The target is a serine/threonine phosphatase from Undibacterium, and the sequence used may be a single domain of it. Its site is a surface formed largely by loops, bordered by a helix that offers hydrophobic and polar side chains. The binder is a nanobody of 123 residues.

Target sequence: MIDDAADTGLLQLQSAQICETGGRASNQDALRYAQQGPLACYVVADGAGGHAGGEMASSLASNGLIAAFTADPGFSAKALRYYADTANAQITNAQLVQPALHEMSSTVAALLIDRRQNAAIWAHLGDTRIYLFRQQKIIAMSKDHSMVQQFIDAGYCTPTQARTHPQRNVLFAALGASEDTPPEVIEQSVSLQNGDAFLLCTDGLWEWVLEQEMETELSRAGSAEAWLAGMQAVAARRFAQTRAIRDNTTAFAVWISIPAA

Starting nanobody: QVKLEESGGGSVQAGGSLRLSCAASGHIPPNYAMGWFRQVPGKEREGVARIIGGGGLTWYADSVRDRFTISQDNAKNTVYLQMNSLKLEDTAIYYCTLWEMDEGSKVFRPKVWGQGTQVTVSS

The two are predicted to dock like this:
């Protein structure tokens, strides 16, 4: 009658991560991953705020989003928006009970993959980025909620110039700070293909690795881990040309394999 | 402590023009921006235009670029939005806002909102 091949050939994920303090006194970045049945969820967050506020905010962002996903797994723009809103509520609740943390905030980038439907949906807020690569080229990426992104959009600077702009750290949206700017969720899921790759990363990586260099390192890598290592080597070479202190650096690399039909 | 007073809304035929103004009074922070959001009932607010205080750098949403112009009169602490070539889809409640950077997080966000003024564009 009907072939029972529903679980045969499920999309496979090869993931790798980095989460390094660098030369800073603390790590205010965070990442989390969870899987519930065919659904996988990856989160990267970049916290800000003094007196451990940044660490608290990124922890609440990543853990809060994943806890909401785990409690009520679903695959839709509405579901992912709900998970991000739940994380935001945890940050705002913490601000209410701890006056020293009232200005804490966190960026977020979240990727939701349905391995049965071969589809992805993502959300972001702030300047933590999500990139989708196909055939070794970026085919989609998030647009930062930052002042310098607005300068780029208006033609006042190039993306390369924005990476060194004095106001490059100024955001106009983040969890815990964006009462009227909700997390940006793509409205339509994206159909995945064999060989697709995602990169979720904080500015500690993408400030030091150009998009063309991300593509070049992808073309050389034999695994998601090798891809991250290659990009870190690019960042390290660029960083060695400066006297700056290495920032918190956090990323998820996710490689997609879809068995042949 | 900052108060925003909006004026200039109303009804206009498509292709027409309106000029909104927003006067700020009280203690205005040194690192600020002013501008407008708009909202169609049942939809989320969207940014329209913004001008950085003291520096004059402007930003416009793509949907209004080249039709709307934001300007500032520093002596009166007032910003203006000149809206030309108005379209039916420009119909919304327009809210004047003042943005301020949170010192601890470096997030530049709207902190003060005006009461809103209706702009209605008809055929």
């Amino acid at each position: 009658m009907i072939d029972d091949a529903a679980d045969t050939g499920l999309l496979q994920l090869q993931s790798a991560q980095i989460c390094e303090t660098g030369g800073r006194a603390s790590n205010q970045d965070a990442l989390r991953y969870a899987q519930q049945g065919p659904l996988a969820c990856y989160v990267v967050a970049d916290g800000a705020g003094g007196h451990a506020g940044g660490e608290m905010a990124s922890s609440l962002a990543s853990n809060g989003l994943i806890a909401a996903f785990t409690a009520d797994p679903g695959f839709s723009a509405k579901a992912l928006r709900y998970y991000a809103d739940t994380a935001n509520a945890q940050i705002t609740n913490a601000q209410l009970v701890q006056p020293a943390l009232h200005e804490m905030s966190s960026t977020v980038a979240a990727l939701l993959i349905d391995r049965r439907q071969n589809a992805a949906i993502w959300a972001h807020l702030g300047d933590t980025r999500i990139y989708l690569f196909r055939q070794q080229k970026i085919i989609a990426m998030s647009k930062d909620h930052s002042m310098v992104q607005q300068f780029i959009d208006a033609g006042y600077c190039t993306p390369t110039q924005a990476r060194t702009h004095p106001q490059r750290n100024v955001l106009f949206a983040a969890l815990g700070a964006s009462e009227d700017t909700p997390p940006e969720v793509i409205e339509q899921s994206v159909s995945l293909q064999n060989g697709d790759a995602f990169l979720l990363c904080t500015d500690g990586l993408w400030e030091w690795v150009l998009e063309q260099e991300m593509e070049t390192e992808l073309s050389r890598a034999g695994s998601a881990e090798a891809w991250l290592a290659g990009m870190q080597a690019v960042a390290a070479r660029r960083f060695a040309q400066t006297r700056a202190i290495r920032d918190n650096t956090t990323a998820f690399a996710v490689w997609i394999s879809i068995p042949a039909a | 402590q900052v108060k925003l007073e909006e004026s200039g809304g109303g009804s206009v035929q498509a292709g027409g023009s309106l000029r909104l103004s927003c006067a700020a009074s009280g203690h205005i922070p040194p690192n600020y921006a002013m501008g407008w959001f708009r909202q169609v009932p049942g939809k989320e607010r969207e940014g329209v235009a913004r001008i950085i205080g003291g520096g004059g750098l402007t930003w416009y949403a793509d949907s209004v670029r080249d039709r709307f112009t934001i300007s500032q009169d520093n002596a009166k602490n007032t910003v203006y939005l000149q809206m030309n070539s108005l379209k039916l889809e420009d119909t919304a409640i327009y809210y004047c806002t003042l943005w301020e950077m949170d010192e601890g997080s470096k997030v530049f966000r709207p902190k003060v909102w005006g009461q809103g003024t209706q702009v209605t564009v008809s055929s």

Numbering runs sequentially along each chain and follows no antibody scheme. Every structure and effect on binding here comes from prediction, so each is a plausible estimate and none is a measurement.

At the start, the nanobody's CDR2 faces the target's helix around Gln150, and CDR3 runs along the loop containing Val170 and Leu171. Framework residues Glu44 and Arg45 form salt bridges with target Arg81 and Asp180. Each mutant is compared with the parent sequence, meaning the best design up to that point.

The mutation p.Gly55Tyr, in CDR2, makes predicted binding stronger. Glycine has no lasting contact with the target, whereas tyrosine rests against target Phe151, and pairing these aromatic rings plausibly buries more hydrophobic surface. Binder Leu57 also gains contact with target Gln150, and framework Phe37 with Glu179 and Asp180. This mutant becomes the parent sequence.

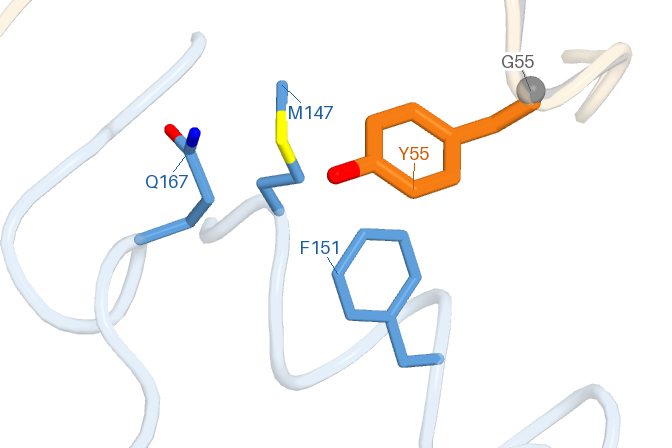
The p.Gly55Tyr site, with the old binder laid onto the new pose, shows the old residue in gray, the new in orange, and target Met147, Phe151 and Gln167 in blue. The close-ups each come from a single predicted structure, whose polar contacts are dashed; the text counts only contacts that most of the models share.

In CDR1, p.Asn31Asp leaves predicted binding about the same. Asparagine only grazes target Gln167, and aspartate has no consistent partner. So marginal a contact probably contributes little, and the parent sequence stays.

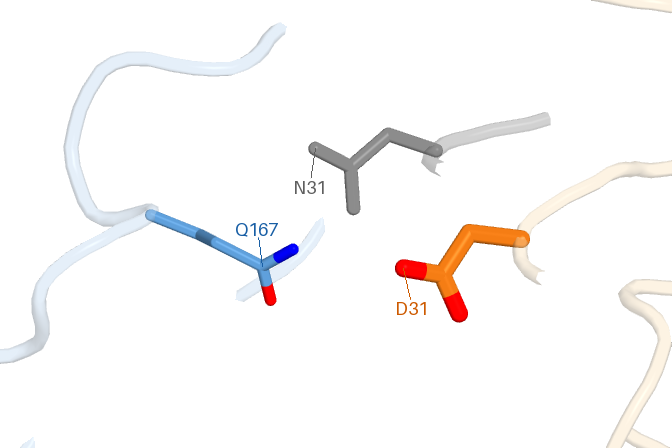
The p.Asn31Asp site is shown with target Gln167.

With p.Phe108Met, in CDR3, the mutant outperforms the parent sequence in silico. Both residues touch target Val170 and form a backbone hydrogen bond with Leu171, but methionine trades contact with Met147 for Phe172. Its flexible, unbranched side chain may fit this hydrophobic patch better than a rigid ring. Binder Asn31 also gains a hydrogen bond to target Gln167, and Leu57 reaches Ala154. Met108 is carried forward.

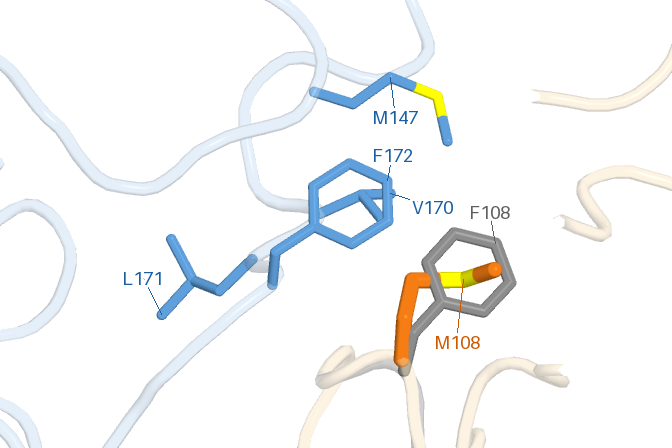
The p.Phe108Met site is shown with target Met147, Val170, Leu171 and Phe172.

The CDR2 mutation p.Ile52Tyr is expected to hurt considerably. Isoleucine sits against target Met147, Gln150 and Phe172. Tyrosine keeps the first two and adds a hydrogen bond to Gln150, but loses Phe172, while the salt bridge from binder Arg50 to target Asp180 also disappears. A compact hydrophobic side chain seems to suit this spot better, and Ile52 stays.

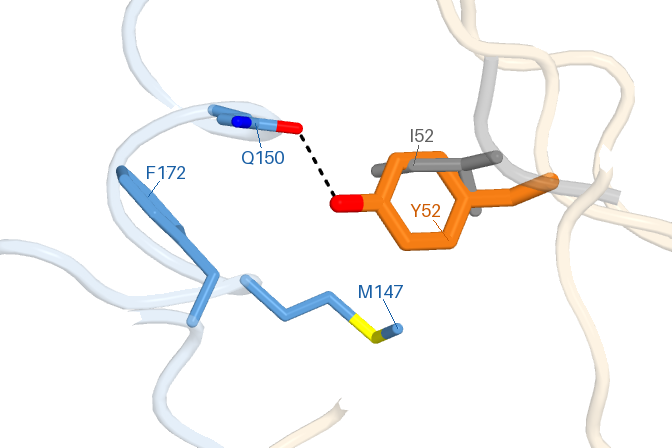
The p.Ile52Tyr site is shown with target Met147, Gln150 and Phe172.

For p.Leu57Arg, also in CDR2, predicted binding is much weaker. Leucine lies across target Gln150, Phe151, Ala154 and Tyr156, of which arginine retains only Ala154. A long, charged side chain is probably a poor match for this mostly nonpolar surface. The mutation is dropped.

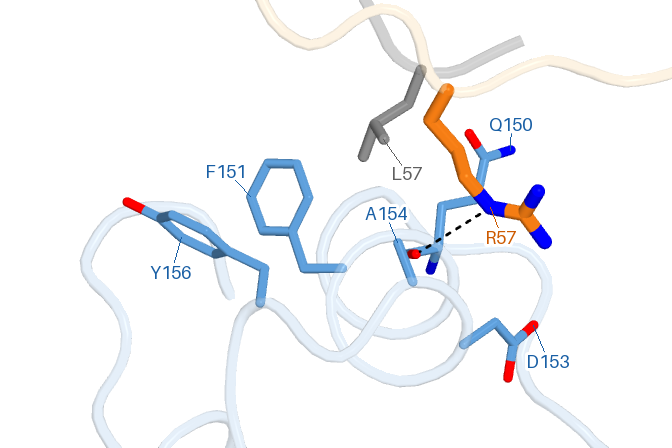
The p.Leu57Arg site is shown with target Gln150, Phe151, Asp153, Ala154 and Tyr156.

The mutant carrying p.Tyr32Ile, in CDR1, underperforms in silico. Neither residue holds a contact with the target, so any effect is presumably indirect. Binder Asn31 loses its hydrogen bond to target Gln167 and Ile52 loses Met147, perhaps through a shift in the loops. Tyr32 is retained.

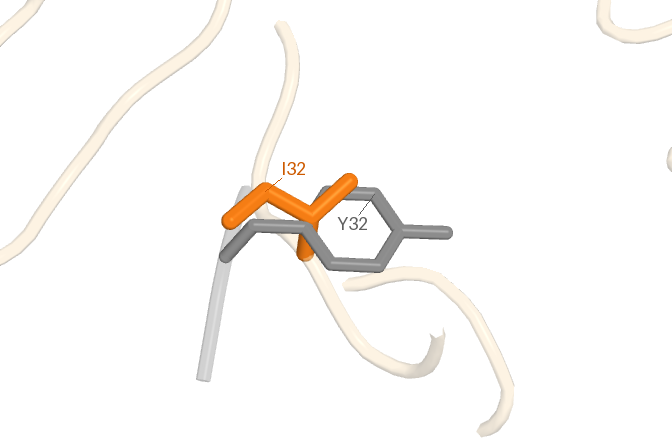
The p.Tyr32Ile site is shown, with no target residue near enough to draw.

In CDR3, p.Asp102Leu makes predicted binding weaker. Aspartate lies against the similarly charged target Glu103, and leucine keeps the contact without the repulsion. Binder Lys106 even gains salt bridges to target Asp46 and Asp127. These apparently favorable changes do not explain the result, and the parent sequence keeps Asp102.

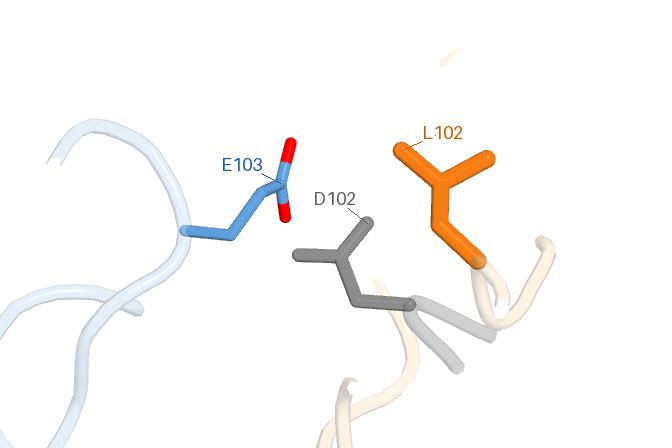
The p.Asp102Leu site is shown with target Glu103.

Together, the CDR2 mutations p.Leu57Val and p.Thr58Pro are expected to help. Valine gives up target Ala154 but keeps Gln150, Phe151 and Tyr156, and its backbone now hydrogen-bonds to Gln150. Proline, like threonine, only skims the helix. Binder Arg50 gains a hydrogen bond to target Gln150 while losing its salt bridge to Asp180, Ile52 reaches Phe151, and Glu44 pairs with Arg81. CDR2 may be settling more snugly against the helix, though neither mutation can be credited alone. Both enter the parent sequence.

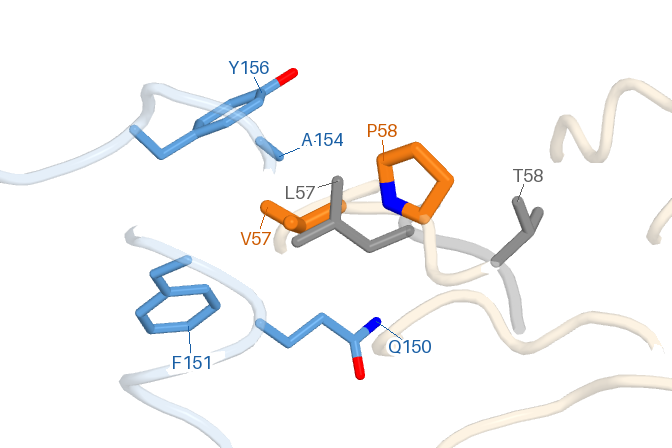
The p.Leu57Val and p.Thr58Pro sites are shown with target Gln150, Phe151, Ala154 and Tyr156.

Combining p.Met101Leu and p.Lys106Arg, both in CDR3, makes little difference in silico. Leucine touches target Val170 just as methionine does. Arginine preserves the backbone hydrogen bond with target Leu171, and adds salt bridges to Asp46 and Asp127 and a hydrogen bond to the Asn169 backbone. The cost of stripping water from charged groups may offset these gains. Neither mutation is kept.

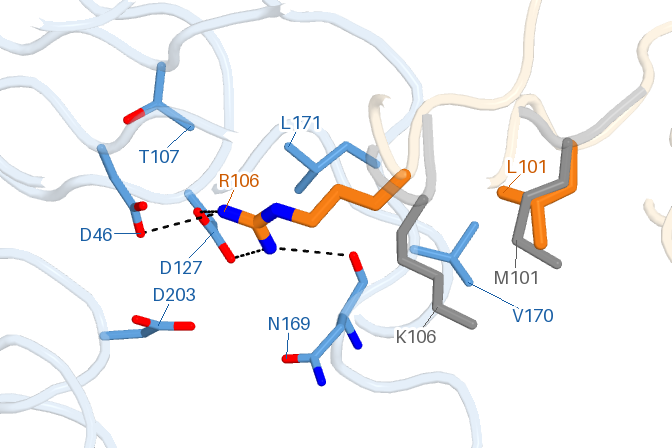
The p.Met101Leu and p.Lys106Arg sites are shown with target residues including Asp46, Asp127, Asn169, Val170 and Leu171.

On the current parent sequence, p.Ile52Tyr gives weaker predicted binding. Tyrosine holds target Met147, Gln150 and Phe151 and hydrogen-bonds to Gln150, but once more lacks isoleucine's contact with Phe172. Binder Val57 loses its hold on target Gln150, and Glu44 its salt bridge, suggesting that the larger ring disturbs the surrounding fit. Ile52 remains.

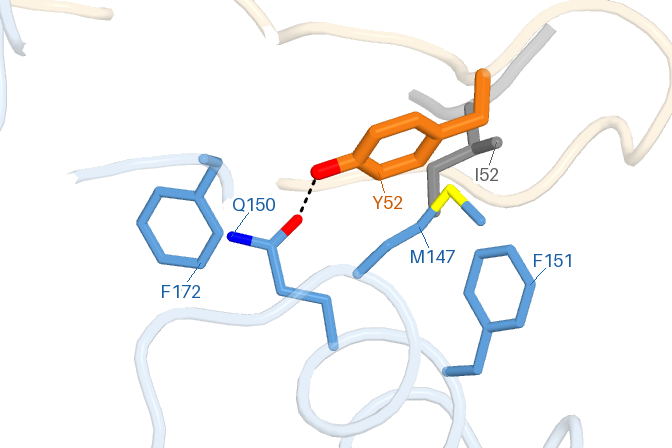
The p.Ile52Tyr site is shown with target Met147, Gln150, Phe151 and Phe172.

Taken alone, p.Lys106Arg has no appreciable effect on predicted binding. Arginine again bridges to target Asp46 and Asp127, and it rests against Ala48 and Leu171, while the backbone bond that lysine makes persists. Extra contacts evidently need not improve a design, and Lys106 stays. Since the double mutant is also neutral, leucine appears to be tolerated at binder position 101.

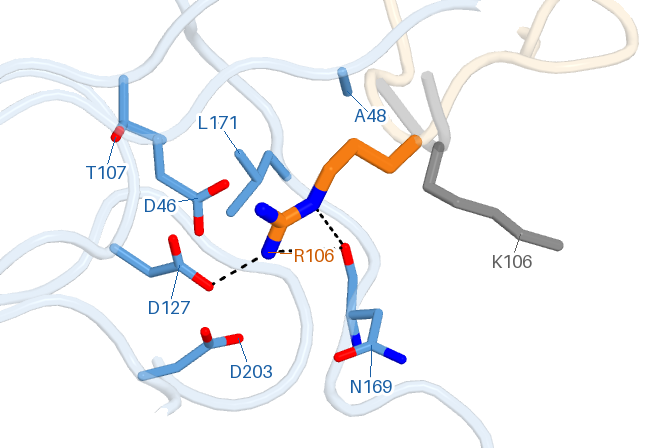
The p.Lys106Arg site is shown with target residues including Asp46, Ala48, Asp127, Asn169 and Leu171.

The CDR3 mutant p.Lys111Arg performs on a par with the parent sequence in silico. Lysine has no regular partner, and arginine merely brushes target Glu103. A swap that conserves charge at the rim of the interface probably changes little, and it is not adopted.

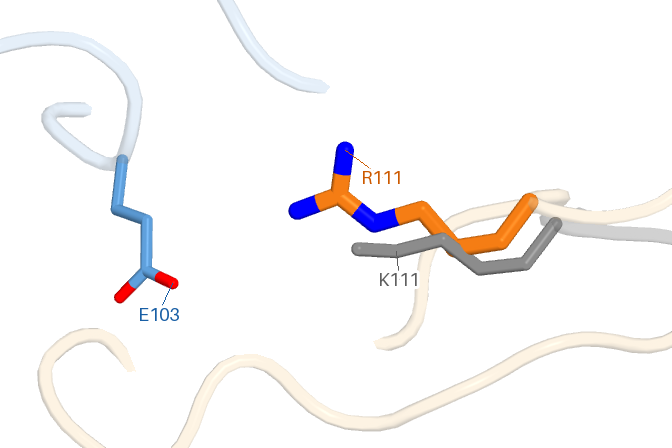
The p.Lys111Arg site is shown with target Glu103.

In CDR2, p.Ile52Lys is expected to hurt. Lysine keeps only target Met147, giving up isoleucine's contacts with Gln150, Phe151 and Phe172, and binder Val57 loses its backbone bond to Gln150. Gains elsewhere, including a salt bridge from binder Arg50 to target Asp180, do not compensate. Like tyrosine, lysine brings extra length and a polar tip to a spot that seems to favor neither. It is discarded.

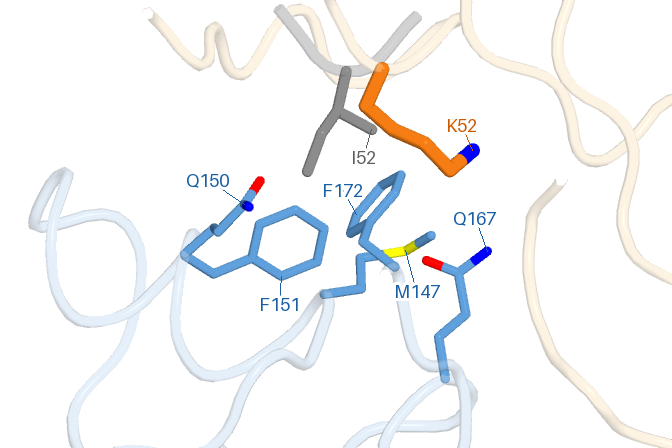
The p.Ile52Lys site is shown with target Met147, Gln150, Phe151, Gln167 and Phe172.

Applied to the current parent sequence, p.Tyr32Ile leaves predicted binding essentially unchanged. Neither side chain engages the target. The earlier penalty may depend on background, since the Asn31 hydrogen bond lost in that mutant is already absent here. The mutation is not kept.

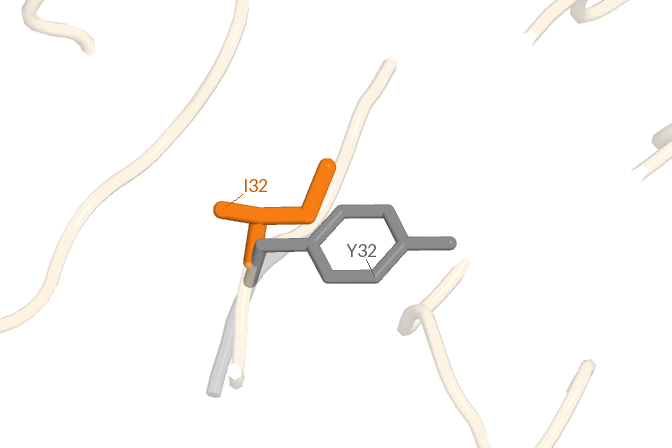
The p.Tyr32Ile site is shown without target residues, as none lies close enough.

The pair p.Ile52Tyr and p.Lys111Arg underperforms in silico. Arg111 now forms a salt bridge with target Glu103, but Tyr52 again misses Phe172, and binder Val57 lets go of Gln150. The single mutants point to Tyr52 as the likely cause, and the parent sequence stands.

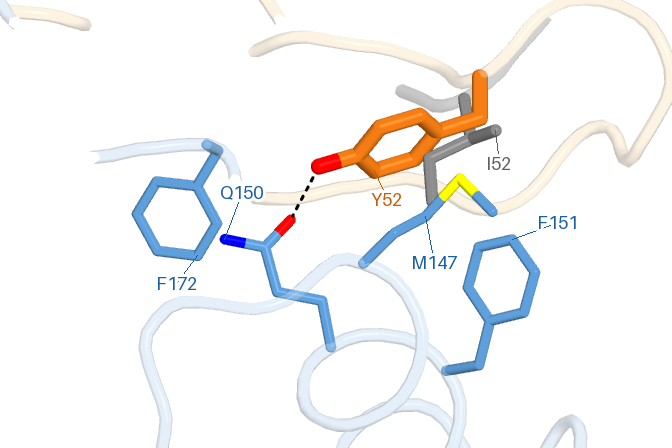
The p.Ile52Tyr site of this double mutant is shown with target Met147, Gln150, Phe151 and Phe172.

Predicted binding is weaker when p.Tyr32Ile accompanies p.Ile52Tyr. Ile32 stays clear of the target, while both Tyr52 and binder Arg50 lack the parent sequence's contacts with target Phe172. Because Ile32 alone is neutral in this background, Tyr52 is probably responsible. Neither is carried forward.

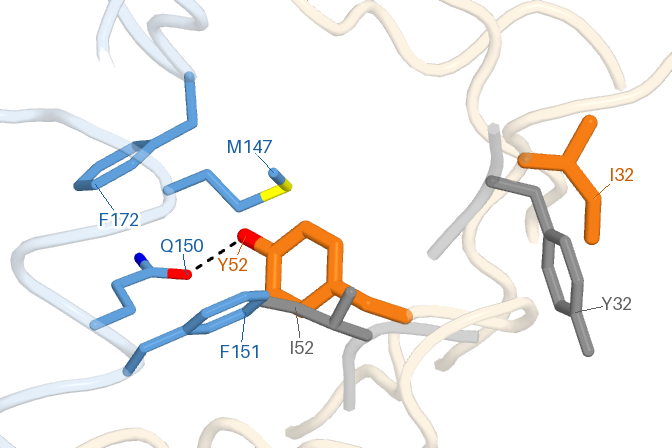
The p.Tyr32Ile and p.Ile52Tyr mutant is shown with target Met147, Gln150, Phe151 and Phe172.

In CDR2, p.Pro58Ala is expected neither to help nor to hurt. Alanine, like proline, makes only glancing contact with target Gln150 and Ala154. The proline ring therefore seems dispensable, which hints that the earlier gain comes from Val57 or from removing threonine. Pro58 stays.

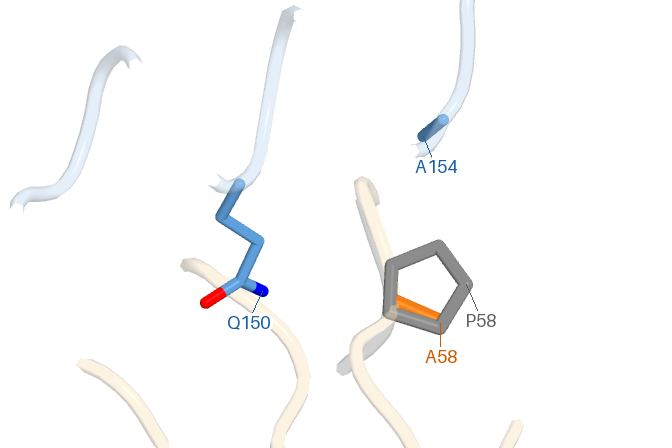
The p.Pro58Ala site is shown with target Gln150 and Ala154.

The best design overall carries p.Gly55Tyr, p.Leu57Val, p.Thr58Pro and p.Phe108Met. It far outperforms the starting nanobody in silico, and its interface is predicted with confidence.

Final nanobody: QVKLEESGGGSVQAGGSLRLSCAASGHIPPNYAMGWFRQVPGKEREGVARIIGGYGVPWYADSVRDRFTISQDNAKNTVYLQMNSLKLEDTAIYYCTLWEMDEGSKVMRPKVWGQGTQVTVSS

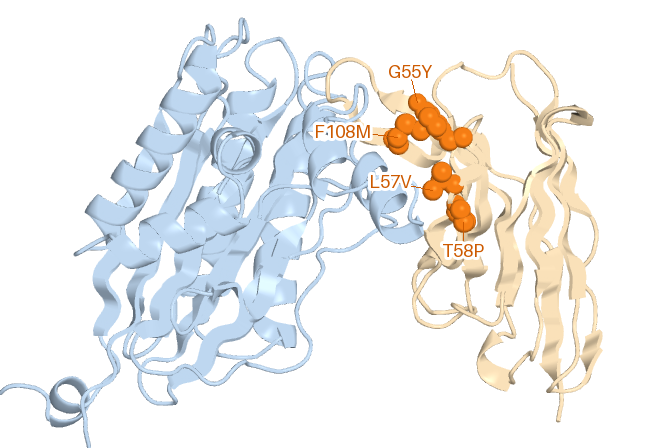
The final complex is shown with the target in pale blue, the binder in pale orange, and side chains that differ from the start as orange spheres.

For this target, the predictions favor hydrophobic coverage of Met147, Phe151, Tyr156, Val170 and Phe172. On the binder, that means a compact isoleucine at 52, an aromatic tyrosine at 55, a modest aliphatic residue such as valine at 57, and a flexible methionine at 108, with methionine or leucine at 101. Polar contacts complete the modelled interface: binder Arg50 and the Val57 backbone bond to target Gln150, the backbones of binder 106 and 108 pair with Leu171, and Glu44 meets Arg81.

The predictions argue against tyrosine or lysine at binder position 52, arginine at 57, and leucine at 102, despite the charge clash it removes. Arginine at 106 or 111 brings no computed benefit, even where it makes new salt bridges. What the predictions favor most is a close nonpolar fit against the target's helix and its Val170 to Phe172 loop, with the backbone hydrogen bonds left intact.